Reading substitutions in a minibinder against a tRNA methyltransferase

The target is tRNA (guanine-N(1)-)-methyltransferase from Alphaproteobacteria: MLNKSWIAKVITLYPEMFPGTLGCSILGNALRENIWSLEVLNLRDYGVGKHNEVDNTPSGGGPGMVLRPDVIDDAVVAATQNINPADADWSIINLTPRGDPLTQKISLEIAKMKGAILLCGRFEGVDQRVIDKWRMREISIGDFIITGGEIAAQALIDSVVRNLPGVLGNNLSTVDESFSDGLLEYPQYTKPSVWNGKKVPAVLLSGNHNKVRDWKRKKSRELTKNRRPDLLSKLKKNP

The starting binder is a helical protein of 75 residues: SAVLEFVLARAEANRLMERLPDEEAEGPARRVQRLHERTLELRARPGDQDAPIDALIRQLRPTVRELQRAVAARQ

Computed backbone of the complex, before any changes:
Amino acid sequence: MLNKSWIAKVITLYPEMFPGTLGCSILGNALRENIWSLEVLNLRDYGVGKHNEVDNTPSGGGPGMVLRPDVIDDAVVAATQNINPADADWSIINLTPRGDPLTQKISLEIAKMKGAILLCGRFEGVDQRVIDKWRMREISIGDFIITGGEIAAQALIDSVVRNLPGVLGNNLSTVDESFSDGLLEYPQYTKPSVWNGKKVPAVLLSGNHNKVRDWKRKKSRELTKNRRPDLLSKLKKNP
Amino acid sequence: SAVLEFVLARAEANRLMERLPDEEAEGPARRVQRLHERTLELRARPGDQDAPIDALIRQLRPTVRELQRAVAARQ
């Protein structure tokens, strides 16, 4: 069945960062096959004054600069070309450390939409009024600071696109991966069966599918308990 | 919509002005900025503002053409 291409519209001061890593390997093949498409808008084009300025000093004082709301609003208006911005099948996303954490669930939700408009902030961020006007969804890729939203947008696009039909060669490849059941993935082994004096766990070589599944589940729970006990708490709340 | 057409035309003007010396871009930049500010006032109003924004687009187009010619002359 021919499906519509999933569309990423990226607003950035650094259009040269795109497609970047998204143009390589599995994601790059999917881009060339039009399973997904990329539109990159240069935020500078919407700047003001003779120098196409995009920022100004923060109201209330403080160091640094803030992206102007009129500049961002125009960029978002331009990104809505050929779409209905009120359509629930589009998400307008501000990539920011203040955002909700990106999760596998969020990536799957976005993958079912027609596309996303991705705002890549710089400096101290974006004037709140334009975030509120467009009801932007704010998403973070972790509890750390990076120089801008461009890397975060690439992470989001990668996590979304890998879930589109035809991108991964095997639909079952996503069944046991991390977060599919709310747990961290079990440890992996491959050939050789002995390396550095250490053997692949015998159960994995046994051919007993039930024992392999039980071993995998046990290891997944052990890793989750040790590294991400918060994920175990979520399983008790999410039937 | 007229807002979208204005935004796209102003973005083209901005791209063209970046390719010109500051001295040549200053007059056009002031005209473009003035029209932008007038659209901000209209865009803040409730309801459909297409007609008055269409009038602003008509005022912007001669400046875009002026910039296009200026950039072409430097090629």
């Amino acid at each position: 069945m021919l499906n519509k291409s999933w569309i990423a519209k990226v607003i950035t001061l650094y259009p040269e960062m795109f497609p970047g890593t998204l143009g390589c390997s599995i994601l790059g093949n999917a881009l060339r096959e039009n399973i997904w498409s990329l539109e990159v808008l240069n935020l500078r084009d919407y700047g003001v004054g003779k120098h196409n300025e995009v920022d100004n000093t923060p109201s209330g004082g403080g160091p640094g600069m803030v992206l102007r709301p009129d500049v961002i609003d125009d960029a978002v208006v331009a990104a809505t070309q050929n779409i209905n911005p009120a359509d629930a099948d589009w998400s307008i996303i501000n990539l920011t450390p203040r955002g909700d954490p990106l999760t596998q669930k969020i990536s799957l939700e976005i993958a079912k939409m027609k596309g996303a408009i991705l705002l890549c902030g710089r400096f101290e961020g974006v004037d709140q009024r334009v975030i509120d006007k467009w009801r932007m969804r704010e998403i973070s890729i972790g509890d750390f600071i990076i120089t801008g939203g461009e890397i975060a947008a690439q992470a989001l696009i990668d996590s979304v696109v890998r879930n589109l039909p035809g991108v991964l060669g095997n639909n079952l490849s996503t069944v046991d991966e991390s977060f599919s059941d709310g747990l961290l993935e079990y440890p992996q082994y491959t050939k050789p069966s002995v390396w550095n004096g250490k053997k692949v766990p015998a159960v994995l070589l046994s051919g007993n599918h039930n024992k392999v599944r039980d071993w995998k589940r046990k290891k997944s729970r052990e890793l989750t308990k040790n590294r991400r006990p918060d994920l175990l708490s979520k399983l008790k709340k999410n039937p | 919509s007229a807002v979208l057409e204005f935004v796209l035309a102003r973005a083209e003007a901005n791209r063209l002005m970046e390719r010109l010396p500051d001295e040549e871009a200053e007059g056009p930049a002031r005209r473009v900025q003035r029209l932008h500010e007038r659209t901000l006032e209209l865009r803040a109003r409730p309801g459909d503002q297409d007609a008055p924004i269409d009038a602003l687009i008509r005022q912007l187009r001669p400046t875009v053409r002026e910039l296009q010619r200026a950039v072409a002359a430097r090629q």

The site includes a helical stretch of the target at R44 to Y46, a loop from G47 to N52, and a helical face running from D70 toward Q81. It offers acidic side chains, exposed backbone and some nonpolar surface, and the binder meets it with its first two helices. Every structure and binding outcome here is computed, not measured. Each variant is compared with the reference, the best design so far, and substitutions always refer to binder positions.

We begin with E to A at position 26 and A to I at position 29. The model predicts impaired binding. In helix 2, the binder's E26 only grazes target K50, and alanine loses that contact. Isoleucine at 29 rests against K50 as alanine did, and binder D22 now touches it too. Losing a negative charge near the lysine may cost something, as may the added bulk, but the pair cannot be separated. Neither is kept.

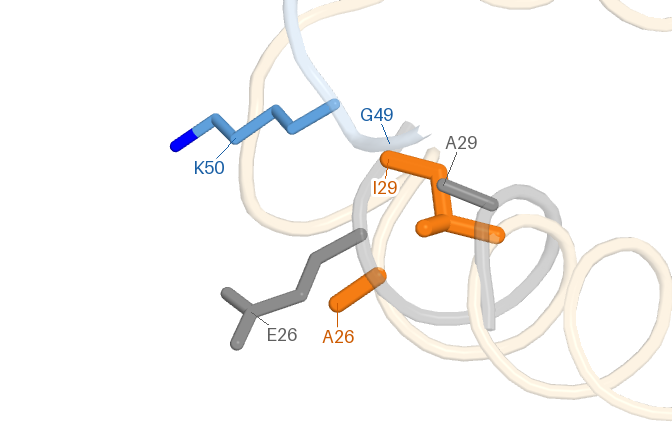
A29I and E26A near target G49 and K50, with old side chains gray, new ones orange and target residues blue. Each close-up shows one of several predicted models, with close polar atoms joined by dashes; the text follows the consensus of the predictions, so the two can differ.

Next comes L to N at position 8, in helix 1. With this in place, the binder is predicted to bind better. Both side chains merely brush target A78 and Q81, so the contacts do not explain the gain, though a polar amide may suit this edge of the site. The variant becomes the reference.

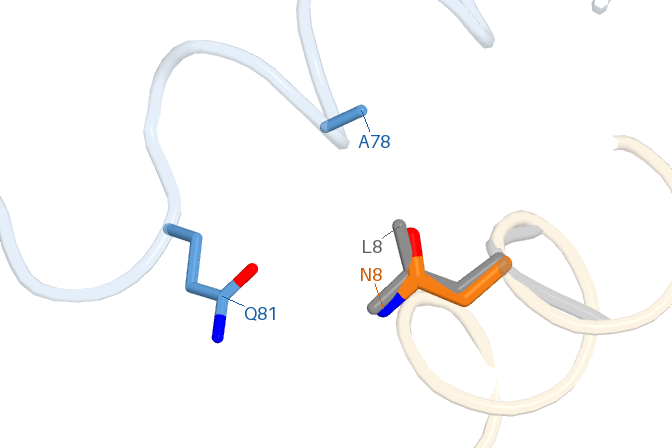
L8N beside target A78 and Q81.

Now take Q to L at position 33 with P to A at position 52. By prediction, this variant may well bind more tightly than the reference. Glutamine's hydrogen bond to the backbone of target G49 gives way to a light leucine contact with target V48 and G49. Binder position 52, in helix 3, has no lasting contact either way. Leucine may suit the nearby valine, or alanine may steady the helix, but neither can claim the credit. Both are carried forward.

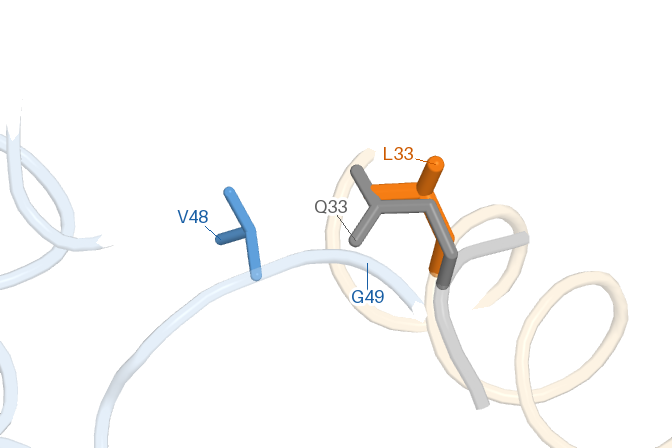
Q33L beside target V48 and G49.

The next variant has L to Y at position 4 and E to H at position 18. Its predicted performance is on par with the reference. Tyrosine lies against target V77 and Q81 just as leucine does, while histidine reduces a hydrogen bond with target N52 to a glancing contact. Either both helix 1 changes matter little or they offset each other. The reference stays.

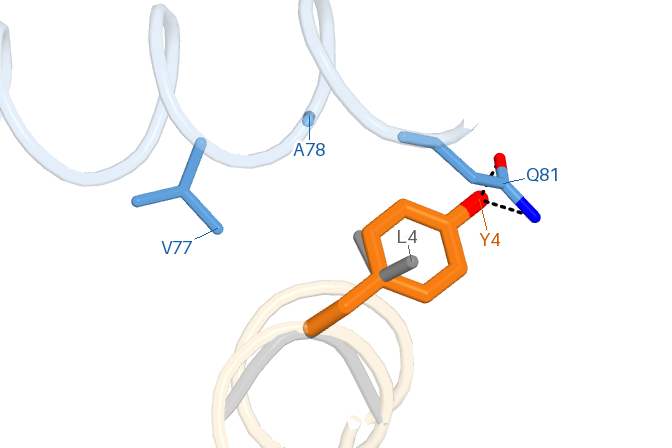
L4Y with target V77, A78 and Q81.

Consider R to P at position 10. Computed binding strength is far lower, and the model finds no reliable placement for the binder. In the reference, arginine hydrogen-bonds to the backbone of target Y46 and G47 and forms a salt bridge with target D74, linking two parts of the site. Proline can do neither, and it also lacks the backbone NH that a helix needs, so lost contacts and a distorted helix 1 may both contribute. Arginine stays.

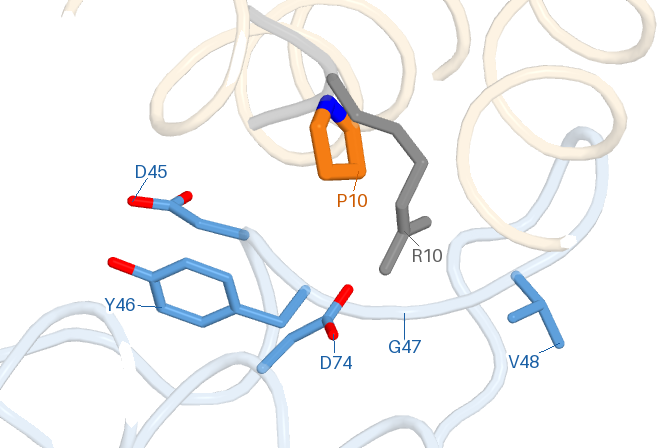
R10P laid onto the earlier design's pose, with target D45, Y46, G47, V48 and D74.

For A to G at position 11 with N to R at position 14, the model predicts severely impaired binding, with no dependable pose. The binder's A11 normally sits against target D45 and Y46, and its N14 hydrogen-bonds to the backbone of target D45 and G47. Glycine removes a methyl group and tends to loosen helices, while arginine may be too long for the space asparagine fills. Either could be responsible, and both are dropped.

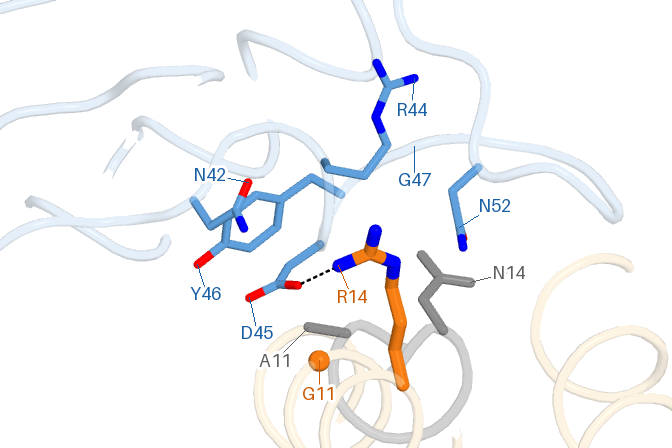
N14R and A11G with target N42, R44, D45, Y46, G47 and N52.

We turn to V to M at position 7 with E to V at position 26. The binder is expected to bind much worse, and its position on the target becomes uncertain. Valine at 7 nestles against target Y46, D74 and V77, where the longer methionine may not fit. Valine at 26 again removes the acid near target K50. The blame cannot be assigned, and neither substitution is kept.

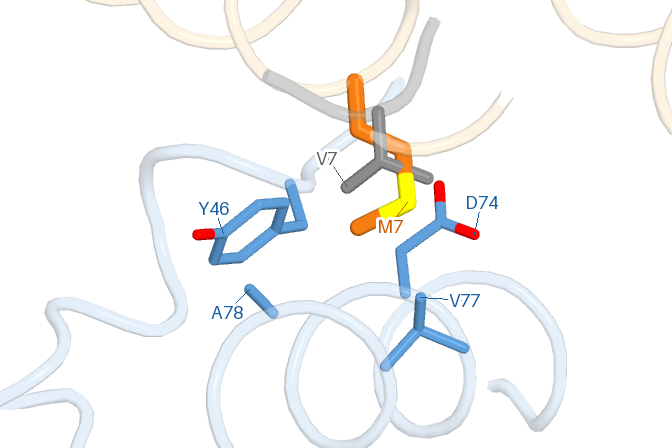
V7M with target Y46, D74, V77 and A78.

Now pair R to W at position 10 with H to Y at position 36. This variant is predicted to bind far less tightly, and no convincing complex emerges. Tryptophan lacks the charge that arginine offers target D74. In helix 2, histidine touches and hydrogen-bonds to target D70, an arrangement the larger tyrosine may not reproduce. Both sites plausibly suffer, and the reference stands.

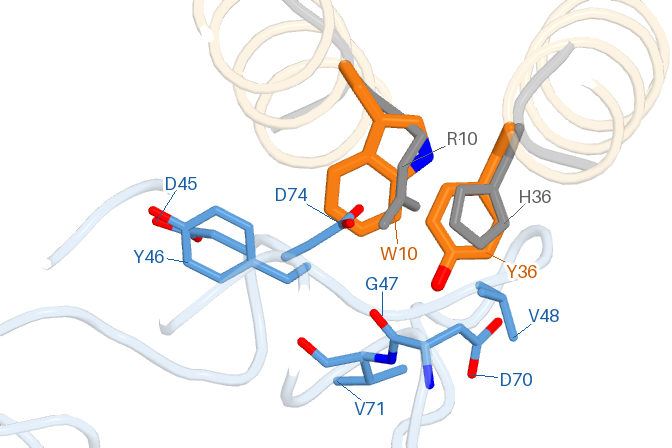
R10W and H36Y laid onto the earlier design's pose, near target D45 to V48, D70, V71 and D74.

Next are R to Y at position 10 and N to T at position 14. In the model, this variant performs far worse and cannot be placed with confidence. Tyrosine and threonine can form hydrogen bonds, but tyrosine carries no positive charge and threonine has a shorter reach than asparagine. Bonding to the target backbone around G47 probably needs the original geometry, although the two effects are not isolated. Neither is retained.

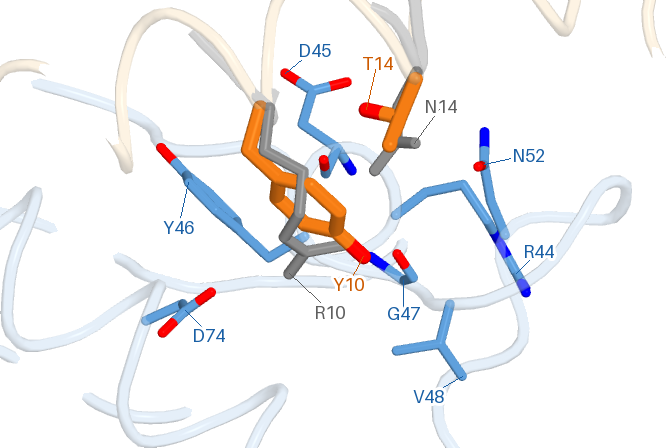
N14T and R10Y laid onto the earlier design's pose, near target R44 to V48, N52 and D74.

For L to E at position 33, predicted binding strength is lower than for the reference. Glutamate actually lies more fully against target V48 than leucine does, so more contact is not automatically better. A likely reason is that a carboxylate gives up water poorly beside a valine, on a site that is already acidic. Leucine stays.

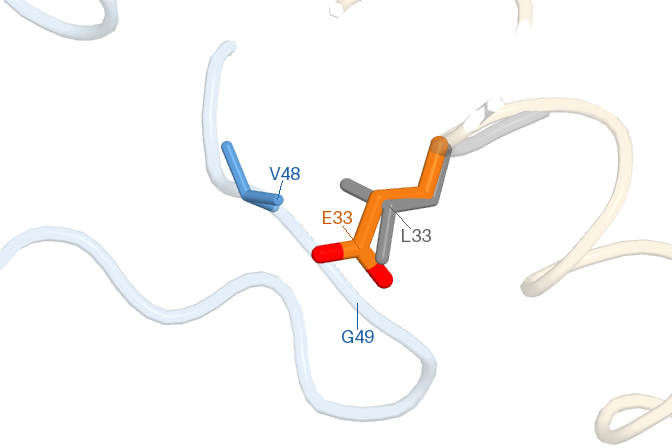
L33E beside target V48 and G49.

For L to I at position 4, the model predicts essentially unaltered binding. Isoleucine keeps the contact with target Q81 but loses target V77, while binder N8 gains a hydrogen bond to Q81. This end of helix 1 appears to tolerate small rearrangements. The reference is unchanged.

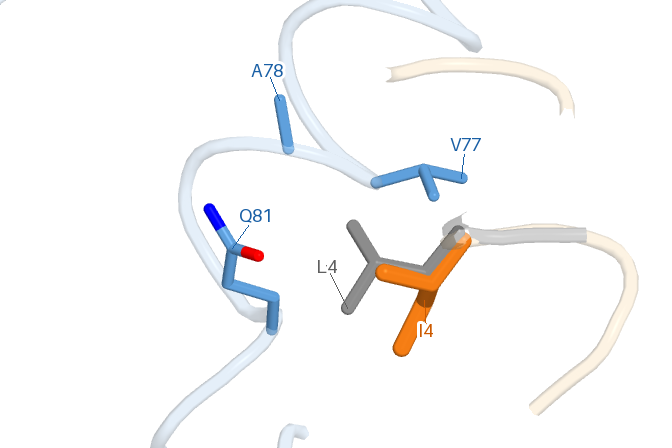
L4I with target V77, A78 and Q81.

With N to V at position 14, the binder is expected to bind worse. Valine still leans on target D45 and N52, but the hydrogen bonds to the target backbone at D45 and G47 disappear, as does one from the binder's own backbone to N52. New contacts from binder N8 to target Q81 and binder H36 to target V48 do not compensate. This single substitution suggests that asparagine's bonding matters beyond the space it fills, and asparagine stays.

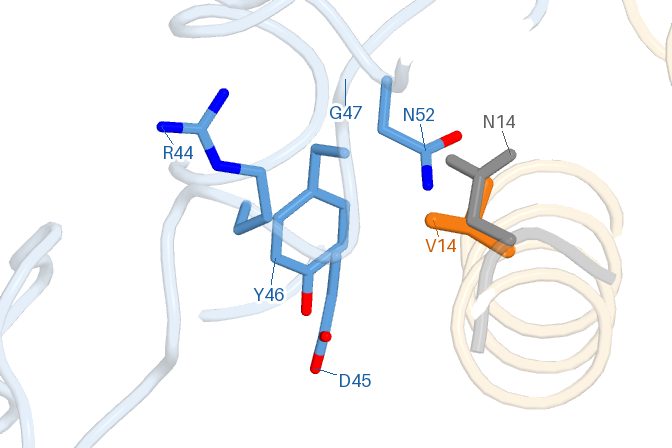
N14V with target R44, D45, Y46, G47 and N52.

Now take E to R at position 18. On its own, it is predicted to give tighter binding than the reference. Glutamate offers only a hydrogen bond to target N52. Arginine keeps that bond, rests against target R44 and N52, hydrogen-bonds to the R44 backbone and forms a salt bridge with target D45. Nearby, binder N14 bonds to N52 through its side chain instead of its backbone, and binder R10 and D22 settle against target Y46 and K50, respectively. A long, positive side chain in place of an acid near D45 plausibly explains the gain. This becomes the reference.

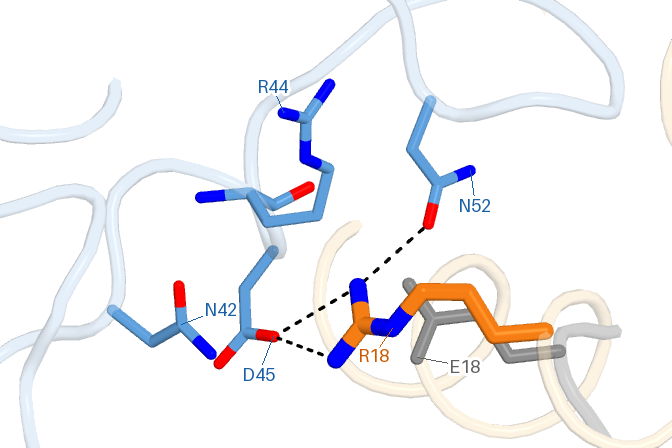
E18R with target N42, R44, D45 and N52.

With L to R at position 4, modelled performance is on par with the reference. Arginine retains the contacts with target V77 and Q81 and adds hydrogen bonds to the V77 backbone and target T80, while binder N8 bonds to Q81. However, binder D22 loses its contacts with target K50 and H51. Gains and losses may cancel, or bonds at this edge may be worth little. Leucine is kept.

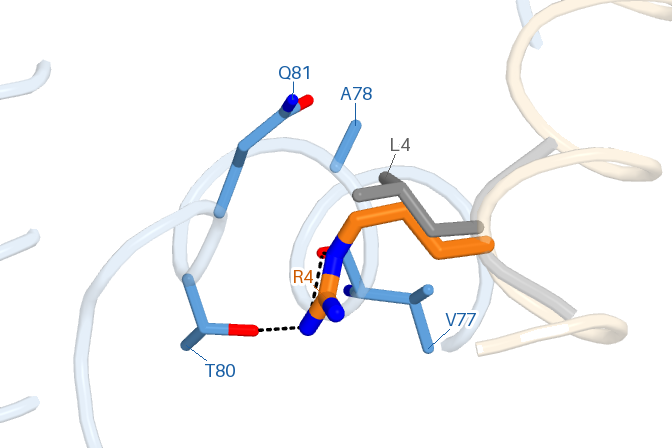
L4R with target V77, A78, T80 and Q81.

For L to F at position 33, computed binding strength seems level with the reference. Leucine now lies against target V48, and phenylalanine does the same. The larger ring finds no new partner, which may be why it adds nothing. The reference stays.

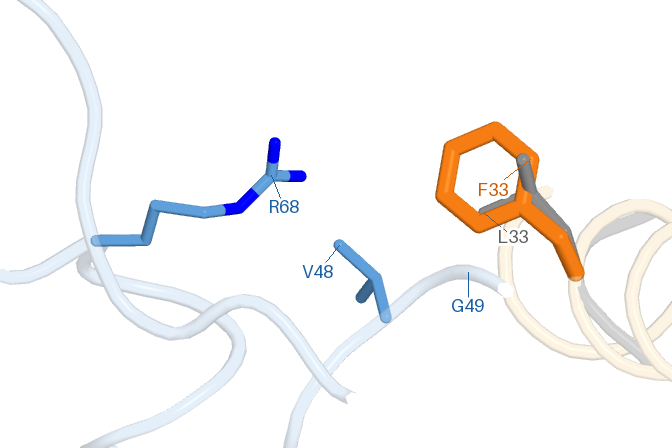
L33F with target V48, G49 and R68.

The best design carries L to N at position 8, E to R at position 18, Q to L at position 33 and P to A at position 52. It is predicted to bind far better than the start, with a confidently modelled interface: SAVLEFVNARAEANRLMRRLPDEEAEGPARRVLRLHERTLELRARPGDQDAAIDALIRQLRPTVRELQRAVAARQ

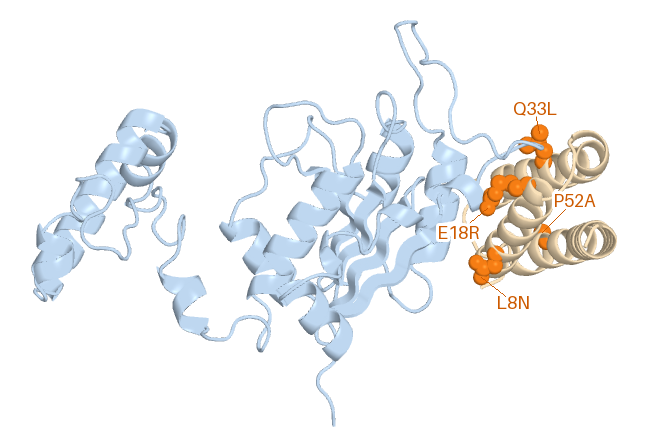
The final complex, with the target pale blue, the binder pale orange and side chains that differ from the start as orange spheres.

The predictions favor a binder that meets this target's acids with positive charge and its exposed backbone with well-placed hydrogen bonds. Helix 1 carries the core, with binder R10 reaching target D74 and the Y46 and G47 backbone, binder N14 bonding to the target's D45 and G47 backbone, and binder R15 and R18 pairing with target D45. Compact side chains at binder positions 7 and 11 appear to suit target Y46, though they are tested only in paired substitutions.

In helix 2, the favored design has D22, E26 and A29 beside target K50, leucine or phenylalanine at 33 against target V48, H36 and L40 on target D70, and R43 paired with target D73 and D74. Binder R15, D22, L40 and R43 are never varied, so their roles rest on modelled contacts alone. At the edge, position 4 accepts varied side chains and position 8 favors asparagine over leucine. The predictions argue against replacing binder R10 or N14 and against an acid at 33, and suggest caution about removing E26 or adding bulk at 7, 29 or 36.